Engineer: The target is a galectin, or possibly one domain of it, from Ascaridoidea roundworms, and the design is a minibinder of 80 residues.

Target sequence: MPVTFEHERYNLSVPFTSSMHGLQDGQRVRIVGLPNADASHFTVNLRRGDNINFHFNPRFNQGCVVMNNREYGEWQAEEYINSVPFTPGKLFTLDLVCCCGSIEIHVDGHAVGKFAIRGDLNNVDGVEVEGDVHVHSLHYNI

Starting binder: DPTDGLSAEQLEALLQESLRTARQLFARMDRLQAQMIVAERETGDKAEYAKLKAQLDVVQDAYMETTFKIVRYQQKLAAQ

Here is the predicted structure of the unmutated complex.
């Protein structure tokens, strides 16, 4: 059976926030993007209003990915991936996969990390992208 | 500009064709990525992973080109 893509957005001007209606187990946010040739860092946030349920921040300048959440204005404990699974100037597919209380991170068919959700994903109302990246498409299923 | 002189109907037809193509390429990318996960996690077959990655790169390039067309047609239609 072919996959039905209920939400597809193209050529999004960064920074942006695109509305969404939560993530449940098995659902994902997929971004096809291109980090700028001189990229320093970029950020993908899954938001609930002013809260950030999942913050994903590849830092080319530091050689790591920083992950966190923010609740009521307060950043929580940082978690790290000790490499950057993106290459400046090379197109990537990023999946943020909701699974069993976690986000599993896939880049180009490679599972690169996991973040245990400290809140809830079913009330996420936005996906936000900021920084040194061009977004060719954004997809999510409900 | 290859879209100069096209009617709104012609632009809409090109847009719909490009959207269809993008959806087909996206489905191919999805299947390749799923196979790559299996090759990495379940079999550890590095040669198969590399073969799939090369195919994914080709499909991703076609996808990127198609998304540029979609944006161009949408912008032209919005300017009508």
């Amino acid at each position: 059976m072919p996959v039905t893509f209920e939400h597809e957005r193209y050529n999004l001007s960064v920074p942006f926030t695109s509305s969404m209606h939560g993530l449940q187990d098995g659902q994902r946010v997929r971004i096809v993007g291109l980090p700028n040739a001189d990229a320093s860092h970029f950020t993908v946030n899954l938001r609930r209003g002013d809260n950030i349920n999942f913050h994903f921040n590849p830092r080319f300048n530091q050689g790591c990915v920083v992950m966190n959440n923010r609740e009521y204005g307060e950043w929580q404990a940082e978690e790290y991936i000790n490499s950057v699974p993106f290459t400046p100037g090379k197109l990537f597919t990023l999946d943020l996969v909701c699974c069993c209380g976690s986000i599993e991170i896939h880049v180009d068919g490679h599972a690169v990390g996991k973040f245990a959700i400290r809140g809830d994903l079913n009330n996420v109302d936005g996906v936000e992208v900021e920084g040194d990246v061009h977004v060719h498409s954004l997809h999510y299923n409900i | 500009d290859p879209t100069d002189g096209l009617s709104a109907e012609q632009l809409e037809a090109l847009l719909q064709e490009s959207l269809r193509t993008a959806r087909q390429l996206f489905a191919r990318m999805d299947r390749l990525q799923a196979q790559m996960i299996v090759a990495e996690r379940e079999t550890g077959d590095k040669a198969e992973y590399a073969k799939l990655k090369a195919q994914l790169d080709v499909v991703q390039d076609a996808y990127m080109e198609t998304t540029f067309k979609i944006v161009r047609y949408q912008q032209k239609l919005a300017a009508q």

Where does it sit?

Analyst: Its two helices lie across strands bearing the target's E8, Y10, R30, V32, H110, H136 and S137, and loops bearing N11, L91, D108 and G109. All structures here are modeled, so every binding effect is a prediction rather than a measurement.

Engineer: What does Y63Q do in the binder's second helix?

Analyst: Predicted binding is greatly reduced. Y63 rests against the target's V32 and S137 and hydrogen-bonds to S137. Glutamine can also hydrogen-bond, but the variant has no reliable placement, so what it would touch is unknown.

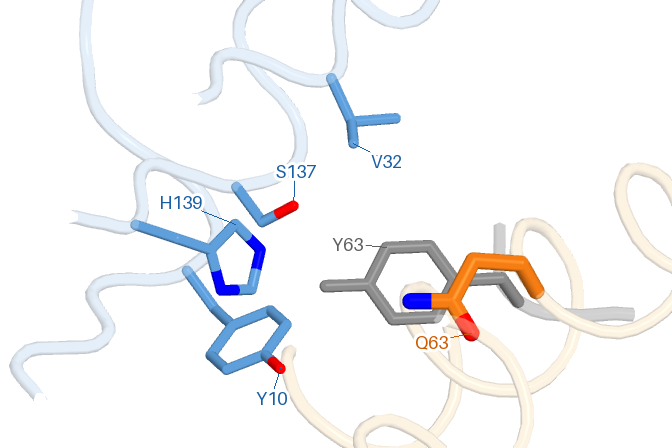
Y63Q near the target's Y10, V32, S137 and H139, with the old side chain gray, the new one orange and target residues blue. The close-ups each come from a single predicted structure, whose polar contacts are dashed; some don't hold up in repeat predictions, and the text doesn't count them.

Engineer: And R23Y with E40K, in the first helix?

Analyst: Predicted affinity decreases sharply, and the binder's position becomes uncertain. R23 forms a salt bridge with the target's E8, while E40 hydrogen-bonds to H110 and the backbone of A111. Tyrosine removes one charge and lysine reverses the other; either could be responsible.

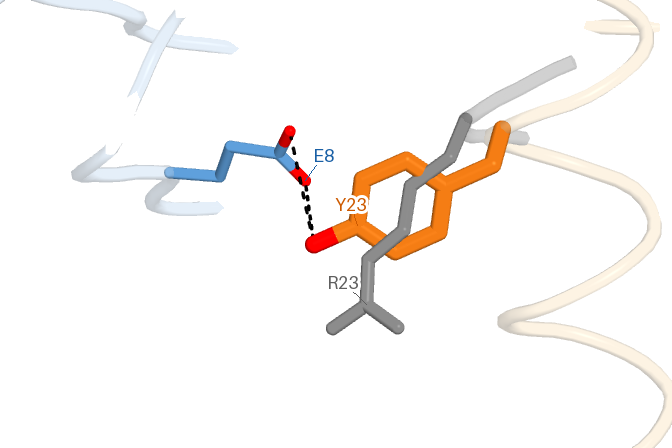
R23Y beside the target's E8.

Engineer: How does Q60F fare?

Analyst: It is far less likely to bind, by the model. Q60 touches the target's L91 and hydrogen-bonds to T93 and D108. A phenyl ring cannot make those bonds and needs more room, which may explain why no convincing complex emerges.

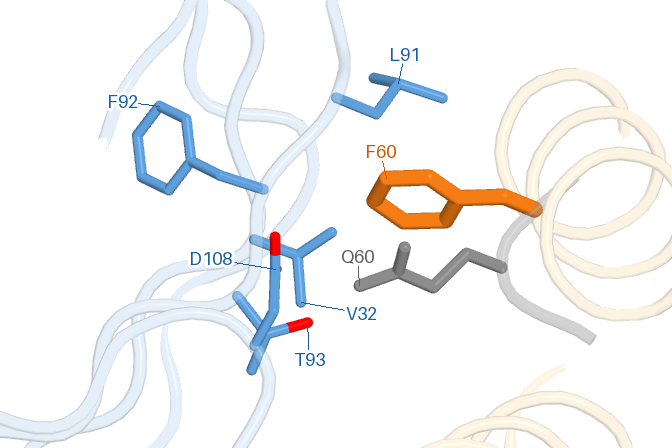
Q60F among the target's V32, L91, F92, T93 and D108.

Engineer: What about Y63R?

Analyst: Predicted binding is severely reduced, again without a dependable pose. A flexible, charged side chain replaces the ring, and that plausibly suits the target's nonpolar V32 poorly.

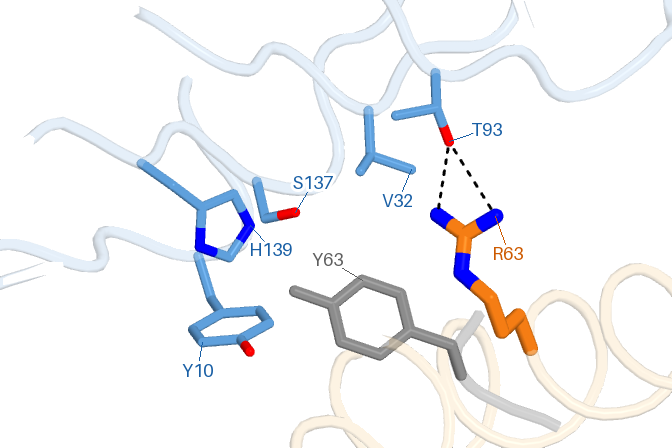
Y63R with the target's Y10, V32, T93, S137 and H139.

Engineer: Suppose L56F and I70T go in together.

Analyst: Predicted binding is essentially unchanged, so neither is kept. F56 meets the target's D108 as leucine does, while the smaller T70 gives up the contact with Y10. The binder's Q33 also trades touching T93 for a hydrogen bond to R30. The mutations may be harmless or may offset each other.

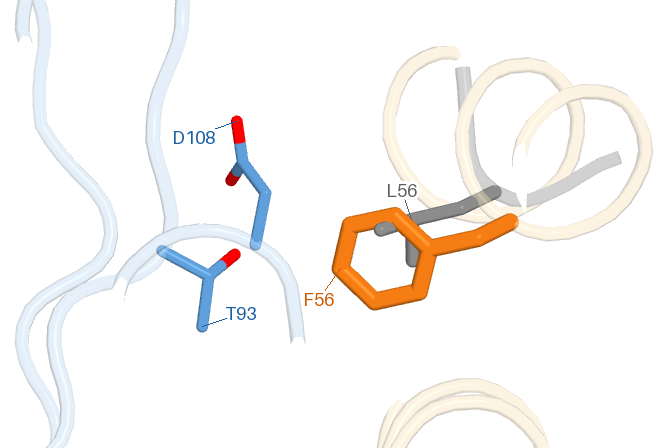
L56F next to the target's T93 and D108.

Engineer: And L19Q with L56R?

Analyst: Predicted affinity decreases steeply, and the model cannot place the binder with confidence. L19 lies against the target's Y10, an aromatic surface suited to leucine, and L56 against D108. Arginine might seem a natural partner for aspartate, but this pairing cannot separate its effect from glutamine's.

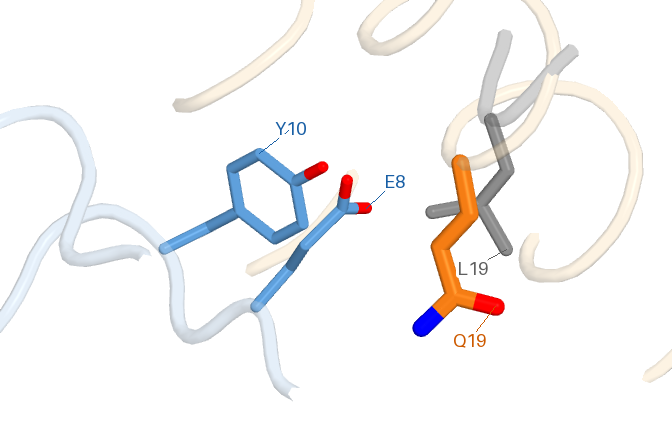
L19Q near the target's E8 and Y10.

Engineer: What comes of M64L, in the second helix?

Analyst: It is less likely to bind, by the model. Methionine spans the target's L91 and H136, whereas leucine touches only L91. The shorter, branched side chain probably lacks the reach.

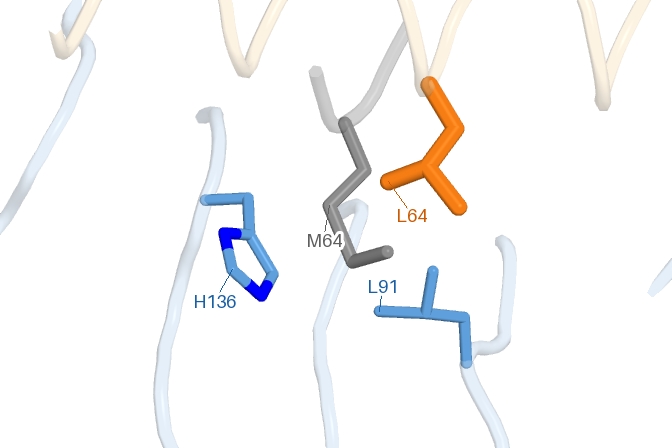
M64L with the target's L91 and H136.

Engineer: How about R23I alone?

Analyst: Predicted binding is heavily reduced, with no trustworthy pose. Isoleucine cannot form a salt bridge with the target's E8. Both variants lacking R23 fare badly, which suggests that this charge pair helps anchor the first helix.

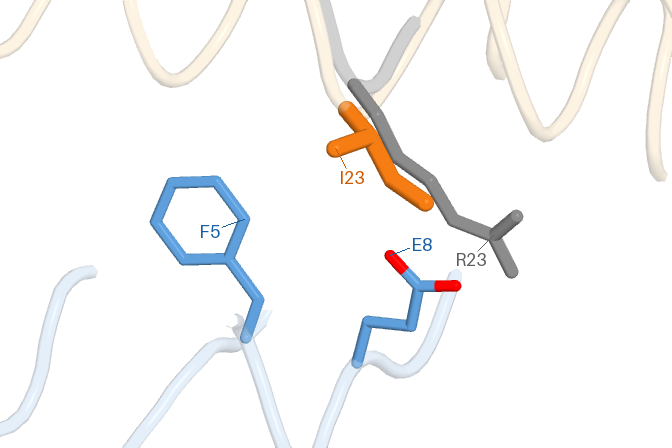
R23I near the target's F5 and E8, with the variant overlaid on the earlier design's pose.

Engineer: What does V38Q do in that helix?

Analyst: Predicted affinity increases, and this variant replaces the starting design as the incumbent. Neither valine nor glutamine touches the target consistently, although the binder's K53 gains a salt bridge with D108. Glutamine generally suits helices and exposed surfaces better than valine, so the benefit may be indirect.

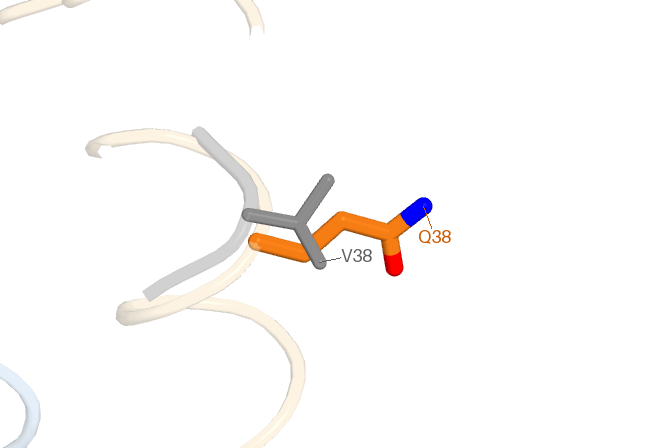
V38Q, with no target residue close enough to draw.

Engineer: On that incumbent, what about F26W?

Analyst: Predicted binding is reduced. Tryptophan keeps phenylalanine's contacts with the target's R30, H139 and I142 and adds a hydrogen bond to H139, but loses F5. Elsewhere, the binder gains polar links to T93 and K90, while its Y49 and K53 release D108. The larger ring may shift how the helices sit.

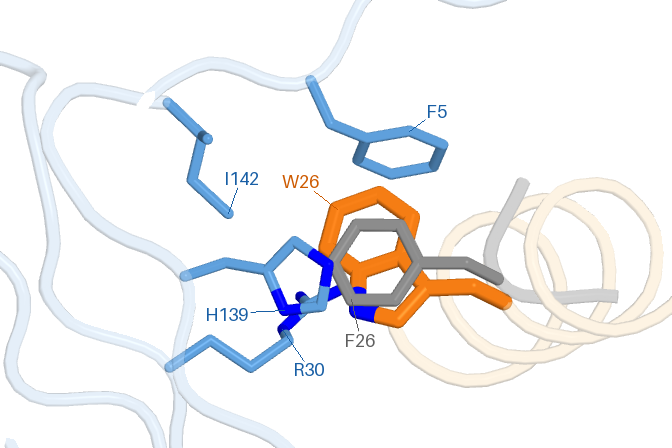
F26W among the target's F5, R30, H139 and I142.

Engineer: And Y63I?

Analyst: The model makes it much less likely to bind. Isoleucine holds neither V32 nor S137 on the target. The binder's F26 moves from R30 to V32, and M36 leaves G109, so hydrophobicity alone seems insufficient to replace tyrosine here.

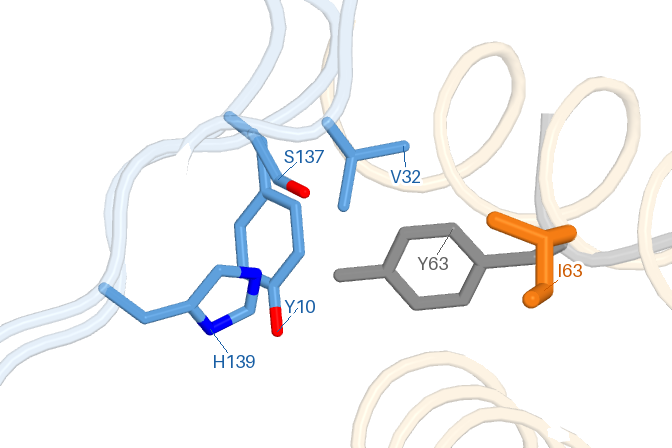
Y63I with the target's Y10, V32, S137 and H139.

Engineer: What happens with M64R?

Analyst: Predicted affinity decreases. Arginine still reaches the target's L91 and H136, but brings a charge beside that leucine. The binder's Q33 shifts from T93 and G109 to D108, and M36 loses G109. Length alone is apparently not enough.

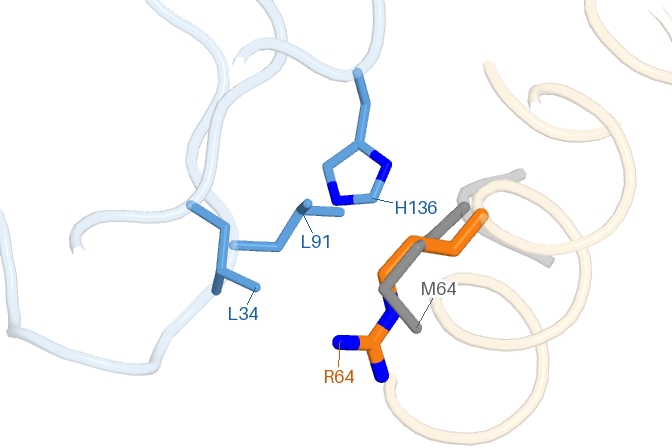
M64R near the target's L34, L91 and H136.

Engineer: And M64N?

Analyst: Predicted binding is strongly reduced. Asparagine hydrogen-bonds to the target's H136 but loses L91, and first-helix contacts with T93, H106 and G109 disappear. Taken together, the substitutions suggest that position 64 needs both reach and nonpolar character.

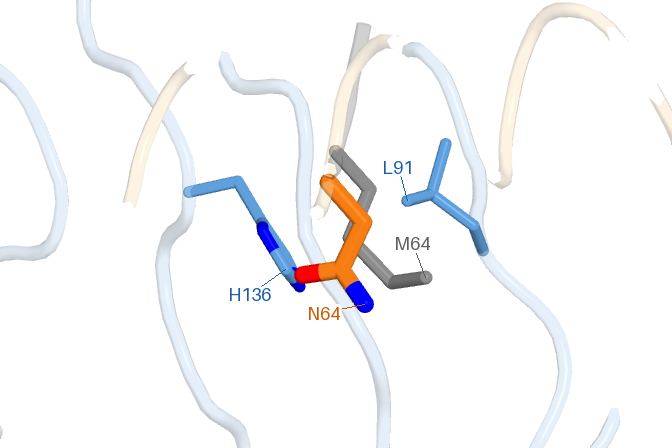
M64N beside the target's L91 and H136.

Engineer: What about Q33H with V71Q, one in each helix?

Analyst: Predicted binding is improved, and both join V38Q in the incumbent. H33 lies against the target's D108 instead of T93 and G109. Q71 keeps valine's contact with N11, and its amide adds a hydrogen bond to that residue's backbone. The binder's F26 gains V32 and T67 gains H136, while M36 and I37 shed some contacts. Neither mutation can be credited separately.

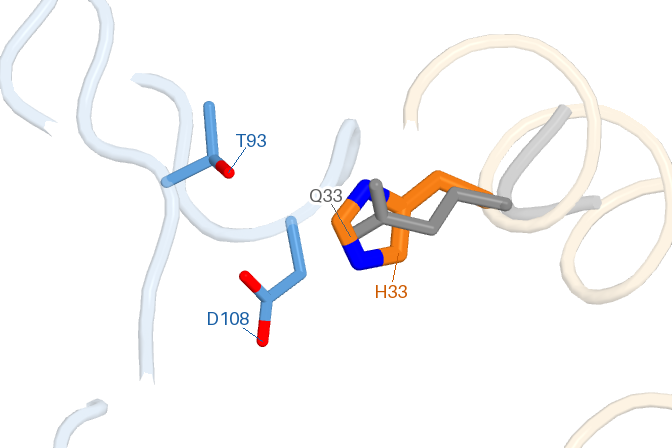
Q33H near the target's T93 and D108, with the old binder overlaid on the new pose.

Engineer: How does F68Y compare with that incumbent?

Analyst: Predicted affinity is about the same, and F68 stays. Either ring sits against the target's N11 and H136, and the added hydroxyl finds no evident partner.

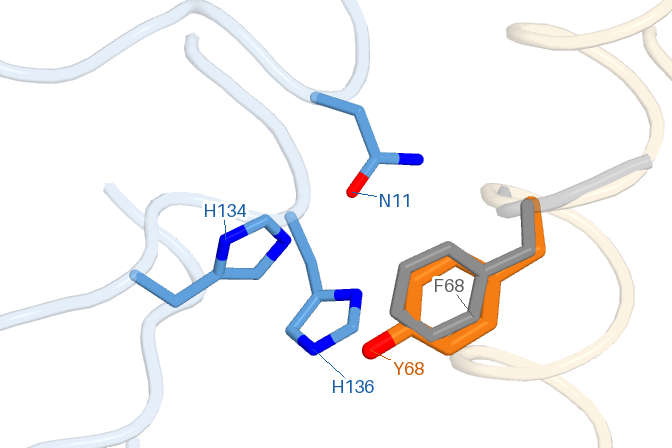
F68Y with the target's N11, H134 and H136.

Engineer: And Y63T?

Analyst: Predicted binding is effectively unchanged, so Y63 remains. Threonine makes no lasting target contact, and the binder's F26 exchanges F5 and R30 for Y10. Isoleucine also loses tyrosine's contacts yet fares far worse, so those contacts don't explain the difference. This incumbent, carrying H33 and Q71, may depend less on position 63, or threonine itself may be better tolerated.

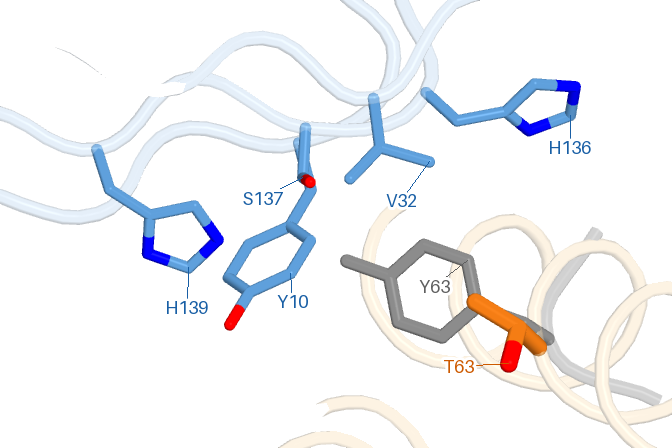
Y63T among the target's Y10, V32, H136, S137 and H139.

Engineer: What does F26L do?

Analyst: It is more likely to bind, by the model, and becomes the incumbent. Phenylalanine touches the target's F5, R30, V32 and H139; leucine keeps only R30. Those losses don't explain the gain. Since the bulkier tryptophan is unfavorable, a smaller side chain may let the helices settle more comfortably.

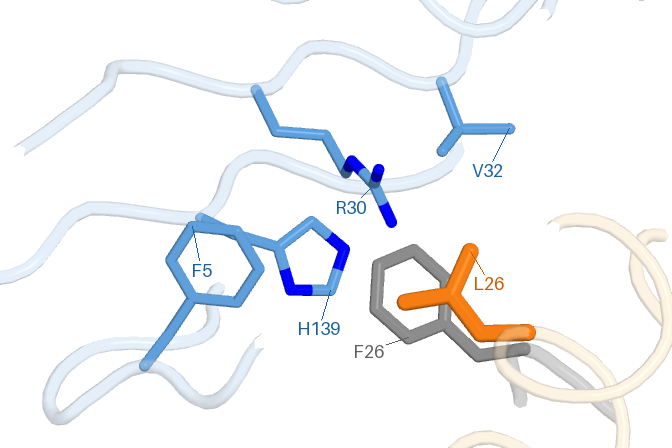
F26L with the target's F5, R30, V32 and H139.

Engineer: Which design is best overall?

Analyst: That one, carrying F26L, Q33H, V38Q and V71Q. Its predicted binding is greatly improved over the start, and its interface is modeled with confidence.

Final sequence: DPTDGLSAEQLEALLQESLRTARQLLARMDRLHAQMIQAERETGDKAEYAKLKAQLDVVQDAYMETTFKIQRYQQKLAAQ

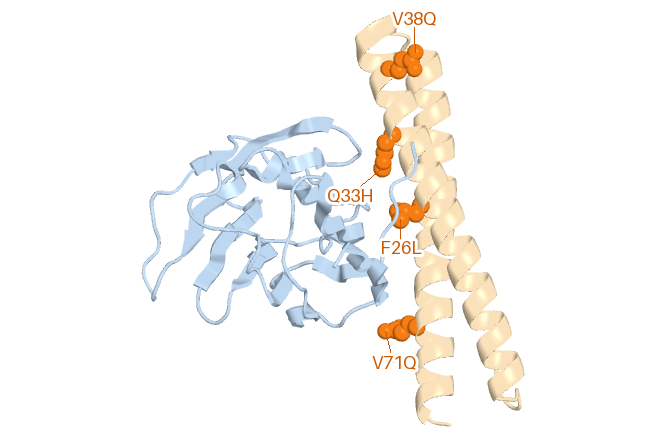
The whole final complex, with the target pale blue, the binder pale orange and side chains that differ from the start as orange spheres.

Engineer: So what does this target want from a binder?

Analyst: The predictions favor a nonpolar core with polar anchors around it. Binder residues L19, A22, T67 and I70 cover the target's Y10. Long, uncharged M64 spans L91 and H136, with Q60 beside L91 and aromatic F68 against N11 and H136. Tyrosine at 63 meets V32 and S137, though threonine is tolerated in a later background.

Around these, binder R23 pairs with E8, D30 with R30, and E40 hydrogen-bonds to H110, while T67 and Q71 hydrogen-bond to N11. Only the first of those anchors is tested alone. The predictions also favor leucine over large rings at 26, glutamine away from the interface at 38, and H33 together with Q71.

They argue against losing arginine at 23, placing phenylalanine at 60, using glutamine, arginine or isoleucine at 63, or putting a shorter or charged side chain at 64. An extra hydrogen bond, as from W26 or N64, does not raise predicted affinity when the surrounding fit suffers.